Engineer: The target is a bacterial nucleotidyltransferase, or possibly one domain of it. What is the site like?

Analyst: It is mostly helical, with exposed hydrophobic side chains among charged and polar ones. The structures and binding effects we discuss are computed, not measured.

Engineer: The target sequence is MFPKSSDTITRVLARYEKVNFAYLFGSSAGFDAAHARDVDVAVYLNERDRKARNDIKLELYVALSRSLNTNEVDILVLNDAENLILLHEIVLNGIVLLDRDLDFRLHFEQRILHSAIDFRENRRAMMGI

The starting minibinder, our first parent sequence, is NIERFEVEKGGKKFRAYVEADDEVKELDVSVEADEDGDLTVVVLTYDELSEDEKEQIAKELKKQYPGARIVFAEDNGKELRIHAFEVDADQ

A model of the two together, with the target as the first chain:
Amino acid sequence: MFPKSSDTITRVLARYEKVNFAYLFGSSAGFDAAHARDVDVAVYLNERDRKARNDIKLELYVALSRSLNTNEVDILVLNDAENLILLHEIVLNGIVLLDRDLDFRLHFEQRILHSAIDFRENRRAMMGI
Amino acid sequence: NIERFEVEKGGKKFRAYVEADDEVKELDVSVEADEDGDLTVVVLTYDELSEDEKEQIAKELKKQYPGARIVFAEDNGKELRIHAFEVDADQ
Repeated sequence: MFPKSSDTITRVLARYEKVNFAYLFGSSAGFDAAHARDVDVAVYLNERDRKARNDIKLELYVALSRSLNTNEVDILVLNDAENLILLHEIVLNGIVLLDRDLDFRLHFEQRILHSAIDFRENRRAMMGI
Repeated sequence: NIERFEVEKGGKKFRAYVEADDEVKELDVSVEADEDGDLTVVVLTYDELSEDEKEQIAKELKKQYPGARIVFAEDNGKELRIHAFEVDADQ
């Protein structure tokens, strides 16, 4: 069961051609979406320039916060994300809202999942010494 | 603790300056309207702003753009942090 607001979020995101794929994650994606305060959206942008990605992030925030009538919107730009534990959670448990290139998204997910595995294995090996 | 709030030029996109604690901070300000004419004022800065500074800037911007939503975006070189100014001032 997707949250009722997910259709609104998807409609907003779809207006931005640079949004390749997106997830709803966090408490809004989970079992108690009715009590969630924050809207957590992760997006992958088809834009290689960081400053341009920041401009898109800001545009998305304004559009989403307006359409949902709330300031409690968090947008994670997956291109710039470094928190592997969070990325793993998003890939495994997030709700896919938009996907313009399935093969690309699946390769992204594989890369995240393999990186999390490698991190855990490297940590275990170092601690075993 | 804002001592001076200075606008280089007005319009839909302009630069503003805030002087506080012997620092001058640049703000890139843009004003956006939706289809209903509701305004959002976006304040982009590459400097860190305190909560008191954001509150004072928002008050000044609300004088110029009554009813506008004020959004702060802070770019620290790694990420863009975004938050709207929240005011519980209707009393």

How do they meet?

Analyst: The binder lays its strands against the target's helix. Binder V42, A73 and I82 touch target L58, and V71 and I82 touch target Y61. At one end, binder D34 forms a salt bridge with target R66.

Engineer: What happens with L to K at position 80 and A to W at 84?

Analyst: Binder L80 rests against target N54 and K57, and A84 against target N71. The predicted effect is strongly negative, with no reliable pose. Lysine may be repelled by K57, or tryptophan may be too bulky.

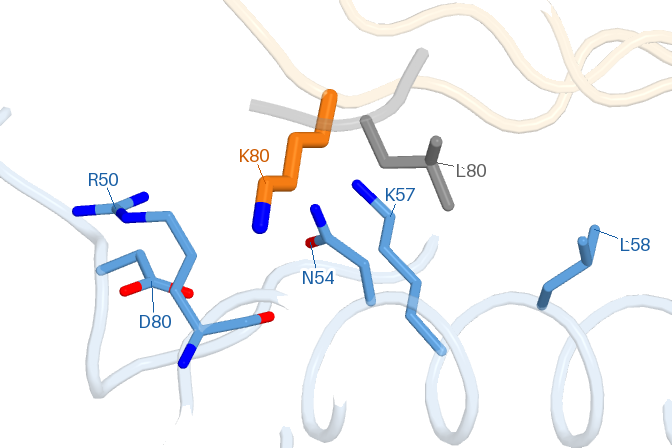
L80K overlaid on the parent's pose near target N54, K57 and L58, with the old side chain gray, the new one orange and target residues blue. Dashes in these pictures mark polar contacts in a single prediction; a bond that most other predictions lack is treated as absent in the text.

Engineer: And T to S at position 40 with I to V at 82?

Analyst: Binder T40 grazes target V62 and R66, while I82 spans target K57, L58 and Y61. This variant is expected to reduce affinity. S40 still grazes the same residues, but V82 no longer reaches K57, so the shorter side chain may cover too little.

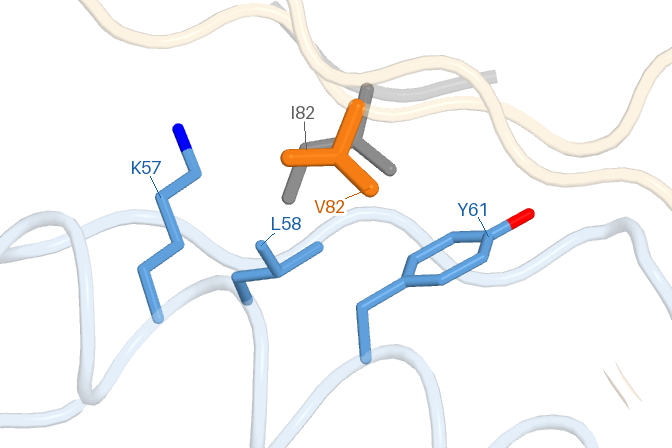
I82V beside target K57, L58 and Y61.

Engineer: What about L to Y at position 39 and A to R at 84?

Analyst: Binder L39 only brushes target R66, and A84 meets target N71. The predicted effect is very negative, and placement becomes uncertain. Position 84 may lack room for a long side chain, though the tyrosine could also be responsible.

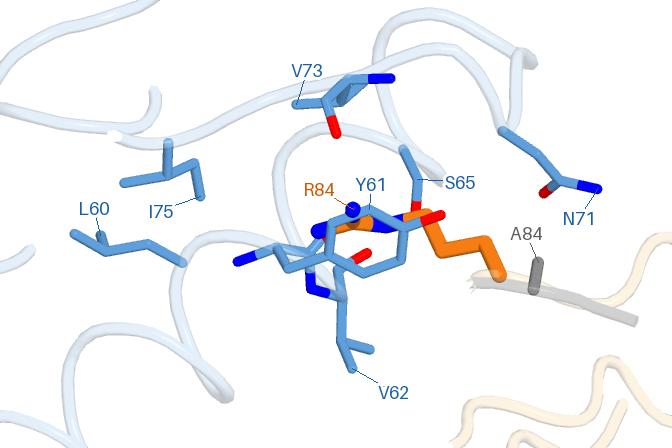
A84R overlaid on the parent's pose near target Y61, S65 and N71.

Engineer: Suppose we change E to V at position 6 and I to P at 82.

Analyst: Binder E6 has no steady target contact, whereas I82 covers target K57, L58 and Y61. Affinity is expected to fall sharply. No dependable pose emerges, plausibly because proline removes a backbone hydrogen-bond donor and distorts this central strand.

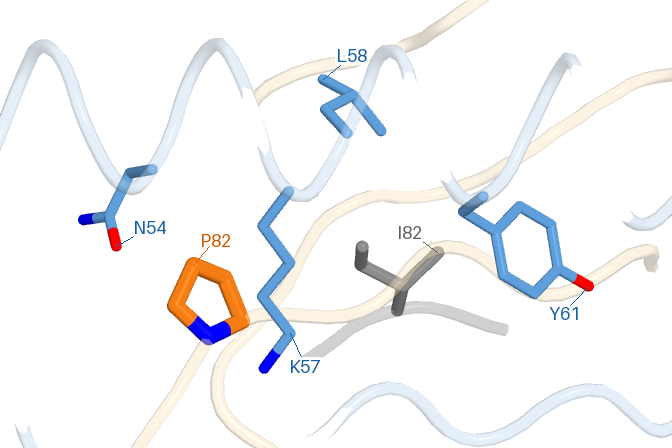
I82P overlaid on the parent's pose near target K57, L58 and Y61.

Engineer: How about D to R at position 38 and A to P at 84?

Analyst: Binder D38 makes a backbone hydrogen bond to target R66, and A84 touches target N71. The predicted effect is positive, making this the parent sequence. R38 lies against R66 despite their like charges, binder L39 gains a backbone hydrogen bond to R66, and compact P84 keeps the N71 contact. A closer fit around R66 may help, but neither mutation is isolated.

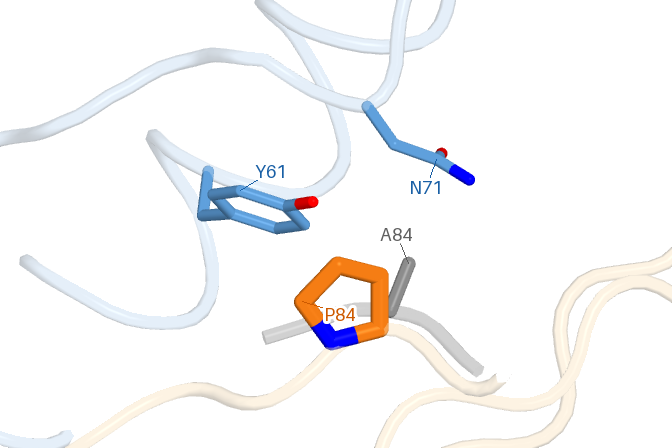
A84P beside target Y61 and N71.

Engineer: What do E to L at position 32 and A to G at 73 do?

Analyst: Binder E32 has no lasting contact, and A73 touches target L58. The pair is expected to enhance affinity and is carried forward. L32 settles against target E59 and V62, replacing an acid that E59 may have repelled. G73 hardly reaches L58, but binder L44 now does, and binder Y46 engages target K51 and N54. Either mutation could contribute.

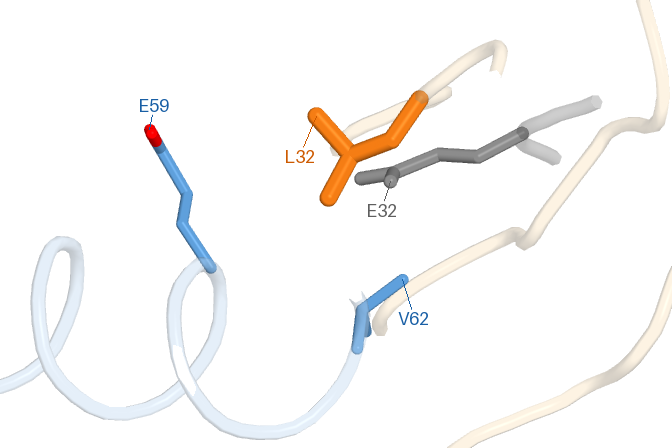
E32L beside target E59 and V62.

Engineer: Take L to N at position 44 with L to Y at 80.

Analyst: Both binder leucines touch target L58. L80 also contacts target N54 and K57, with a backbone hydrogen bond to K57. The predicted effect is strongly negative, leaving no trustworthy pose. Asparagine probably suits L58 poorly, and tyrosine may crowd its neighbours.

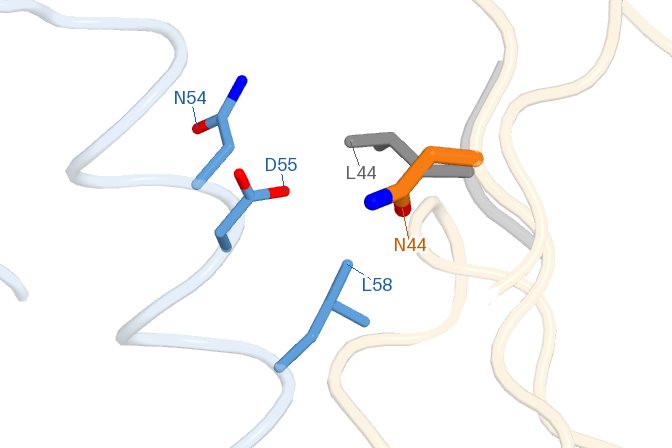
L44N overlaid on the parent's pose near target N54, D55 and L58.

Engineer: What if L to Y at position 80 comes with E to D at 86?

Analyst: Binder L80 has those same contacts, and E86 skims target N71. This is expected to reduce affinity greatly. D86 still skims N71, while Y80 keeps its backbone bond but otherwise slips off K57. Binder L44 leaves target L58, and Y46 leaves target K51, suggesting that the ring disturbs the fit in this parent.

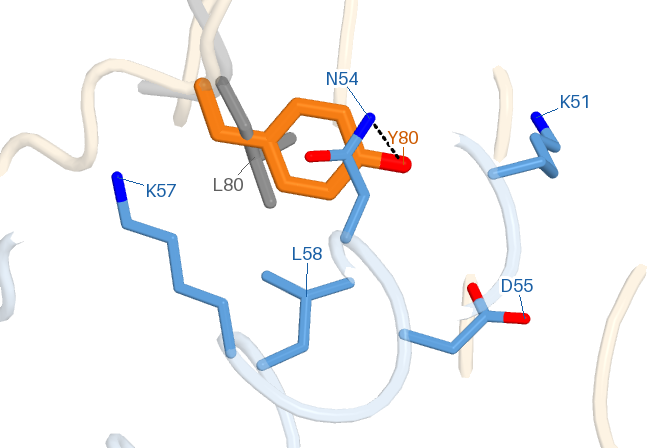
L80Y among target N54, K57 and L58.

Engineer: And D to E at position 52, K to Q at 54 and L to Y at 80?

Analyst: Binder D52 and K54 sit in a helix without steady target contacts, while L80 meets target N54, K57 and L58. Here the predicted effect is heavily negative. The pose shifts, Y80 loses L58, and binder D34 loses its salt bridge to target R66. The helix residues still touch nothing on the target, so tyrosine is the likelier cause.

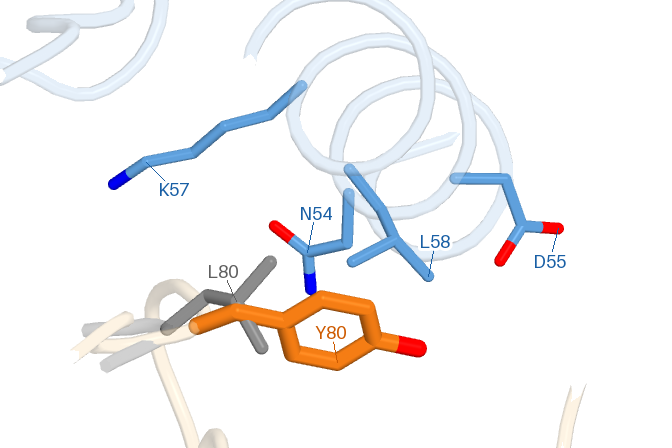
L80Y near target N54, D55, K57 and L58.

Engineer: Consider Y to W at position 46, V to I at 71 and G to E at 77.

Analyst: Binder Y46 touches target K51 and hydrogen-bonds to N54. V71 meets target Y61, and G77's backbone bonds to target R50. Together the mutations are expected to reduce affinity severely, and the pose is unresolved. Each adds bulk at an existing contact, so any could be responsible.

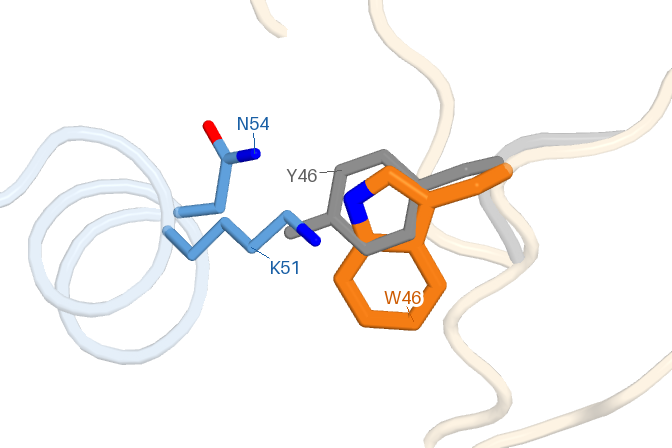
Y46W overlaid on the parent's pose near target K51 and N54.

Engineer: How does T to S at position 40 fare with L to N at 44?

Analyst: In this parent, binder T40 touches target V62 and hydrogen-bonds to R66, and L44 covers target L58. The predicted effect is sharply negative. The binder adopts a different pose, with S40 at L58 and N44 at target S65 and R66. Losing hydrophobic surface may have removed what held the original alignment.

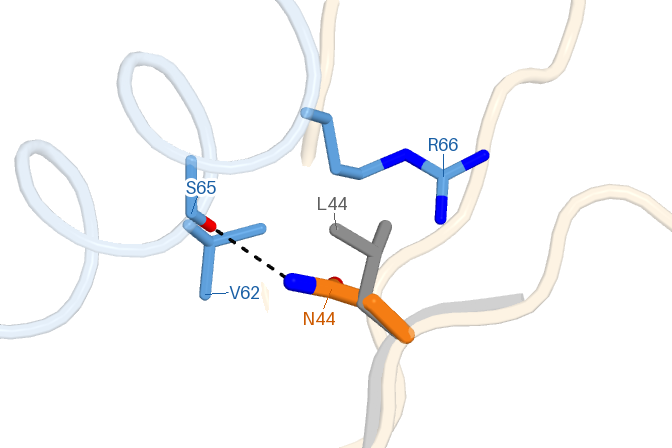
L44N near target V62, S65 and R66, with the old binder overlaid on the new pose.

Engineer: And T to S at position 40 with L to Y at 80?

Analyst: Binder T40 holds target V62 and R66, and L80 holds target N54, K57 and L58. A large loss of affinity is expected. There is no credible pose to explain it, though it fits tyrosine being awkward in these surroundings.

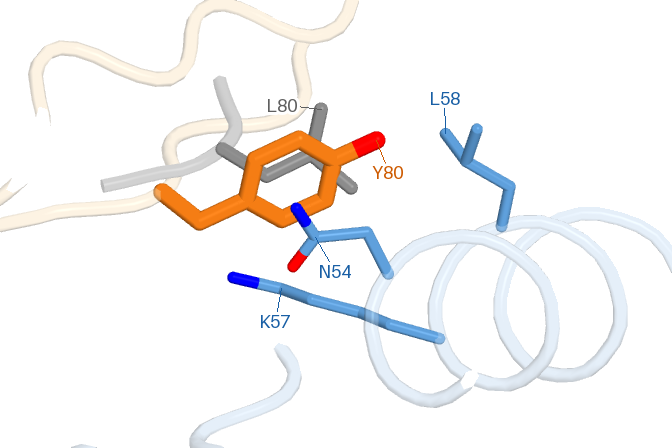
L80Y with target N54, K57 and L58.

Engineer: What about V to A at position 42, L to Y at 80 and D to N at 90?

Analyst: Binder V42 and L80 both touch target L58, with L80 also at N54 and K57. D90 has no steady contact. The predicted effect is positive, and this becomes the parent sequence. A42 keeps L58, while Y80 lies against N54 and K57 and hydrogen-bonds to N54's backbone. Binder K13 gains a salt bridge to target E59, and R38 bonds to target R66's backbone, though D34 loses its salt bridge. Smaller A42 may let the sheet settle so that tyrosine fits, but a role for N90, still out of contact, cannot be excluded.

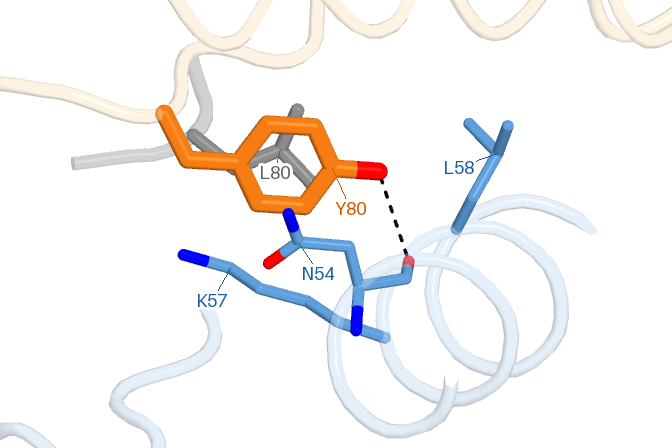
L80Y alongside target N54, K57 and L58.

Engineer: Now take Y to E at position 46 and Y to T at 80.

Analyst: Both binder tyrosines hydrogen-bond to target N54, with Y46 against target K51 and Y80 against N54 and K57. The variant is expected to reduce affinity substantially. T80 still makes hydrogen bonds, but E46 scarcely reaches K51, and binder K13's bridge to target E59 disappears. The rings' broad surfaces probably matter beyond their hydroxyls.

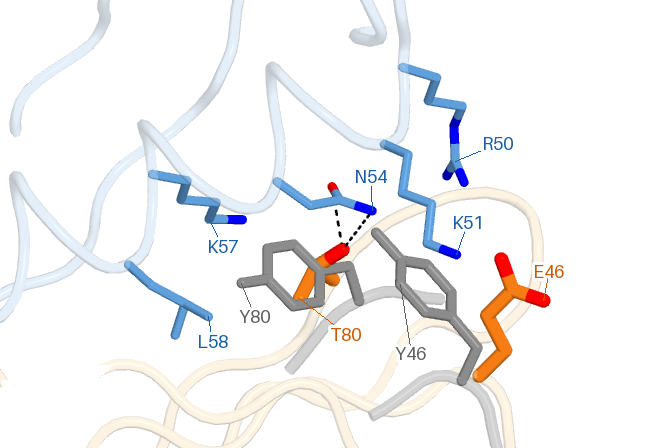
Y80T and Y46E near target K51, N54 and K57.

Engineer: What follows from R to V at position 38 and D to L at 75?

Analyst: Binder R38 lies along target R66 and bonds to its backbone. D75 forms a salt bridge with target R50 and a hydrogen bond with N54. The predicted effect is strongly negative. The pose shifts, V38 touches R66 without that bond, and L75 only grazes N54. Both ends of the interface seem to need polar partners.

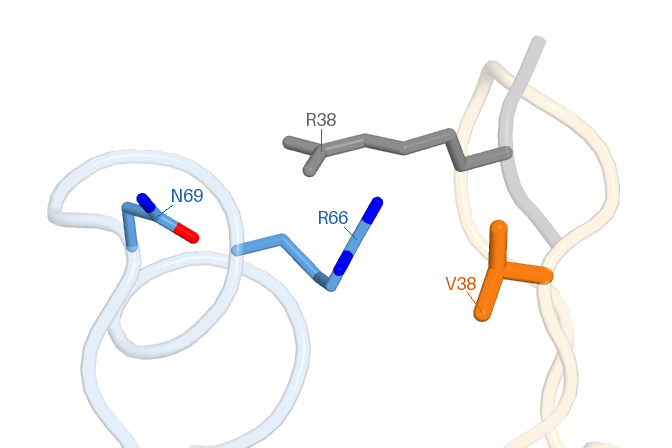
R38V near target R66 and N69.

Engineer: And V to E at position 24 with T to S at 40?

Analyst: Binder V24 has no steady target contact, while T40 touches target V62 and bonds to R66. The predicted effect is about neutral, so the parent stays. E24 remains out of contact, and S40 loses V62 but keeps the hydrogen bond. Threonine's methyl group appears dispensable here.

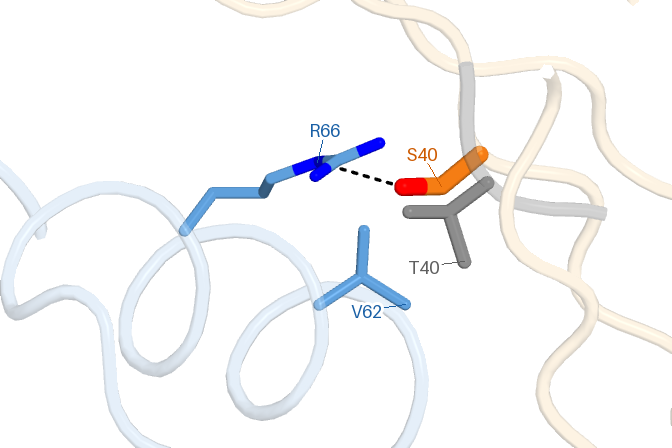
T40S beside target V62 and R66.

Engineer: How about V to G at position 71 and E to D at 86?

Analyst: Binder V71 rests on target Y61, and E86 now lacks a steady contact. This variant is expected to reduce affinity markedly, with no convincing pose. Glycine probably both uncovers Y61 and loosens the strand.

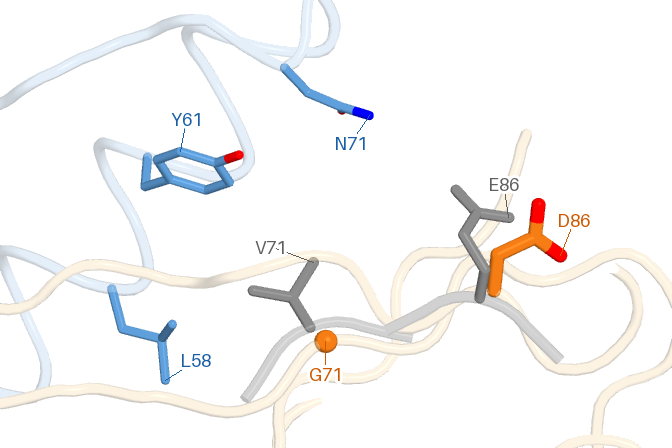
V71G and E86D overlaid on the parent's pose near target L58, Y61 and N71.

Engineer: Suppose we change T to S at positions 40 and 45, and Y to L at 80.

Analyst: Binder T40 meets target V62 and R66, T45 has no steady contact, and Y80 engages target N54 and K57. The predicted effect is negative. S40 keeps its bond and L80 reaches target L58, but the bonds from positions 80 and 46 to N54 vanish. Since serine 40 was tolerated in this parent, losing tyrosine is the likelier cause, though S45 may contribute.

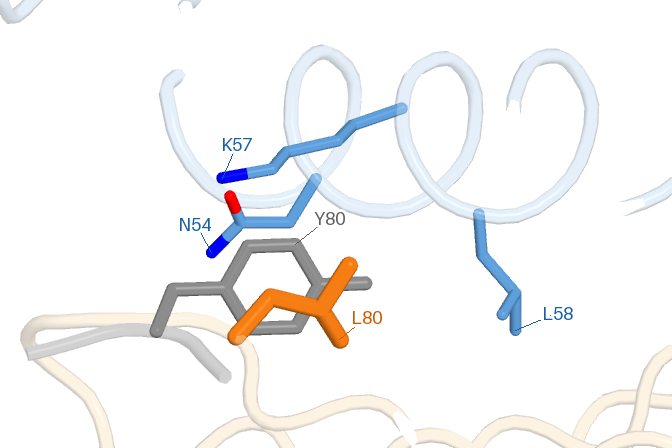
Y80L beside target N54, K57 and L58.

Engineer: And A to P at position 42, L to M at 44 and Y to L at 80?

Analyst: Binder A42 touches target L58, L44 touches target N54 and D55, and Y80 bonds to N54's backbone. These mutations are expected to reduce affinity. P42 adds target V62 and M44 reaches L58, but L80 lacks the backbone bond, and binder K13 loses a salt bridge to D55. The added hydrophobic contact apparently does not repay the polar losses.

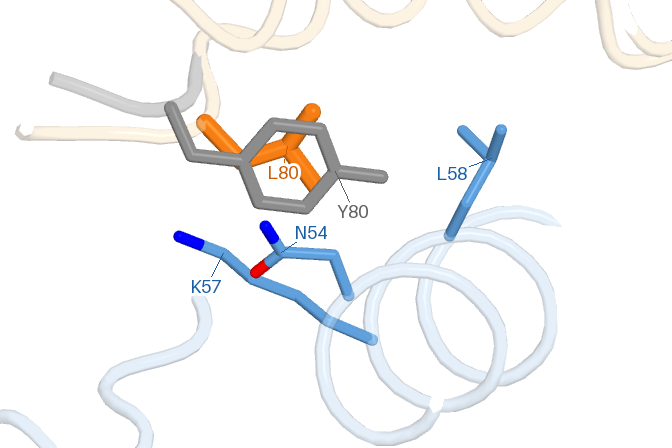
Y80L near target N54, K57 and L58.

Engineer: Which design comes out best overall?

Analyst: The one carrying E to L at 32, D to R at 38, V to A at 42, A to G at 73, L to Y at 80, A to P at 84 and D to N at 90. Its modelled interface is confident, and its predicted affinity is far above the start's.

Its sequence is NIERFEVEKGGKKFRAYVEADDEVKELDVSVLADEDGRLTVAVLTYDELSEDEKEQIAKELKKQYPGARIVFGEDNGKEYRIHPFEVDANQ

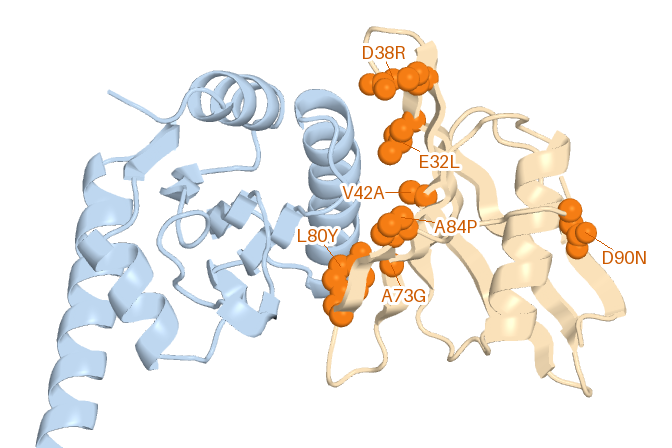
The final complex, with the target pale blue, the binder pale orange and side chains that differ from the start as orange spheres.

Engineer: So what does this target want from a binder?

Analyst: The predictions favor a hydrophobic centre over target L58, Y61 and V62, supplied by binder L32, A42, V71 and I82, with L44 alongside. Tyrosines at 46 and 80 suit target K51, N54 and K57, but Y80 is favored only with the accompanying A42 and N90.

Around the edges, they favor binder D75 for target R50, K13 for target D55 and E59, R69 for target S65 and N71, and R38 plus a hydroxyl at 40 for target R66. They argue against bulk at 84, shortening or proline at 82, glycine at 71, asparagine at 44 and hydrophobic replacements at 38 and 75. Because the mutations come in groups, these preferences are inferences that depend on neighbouring residues.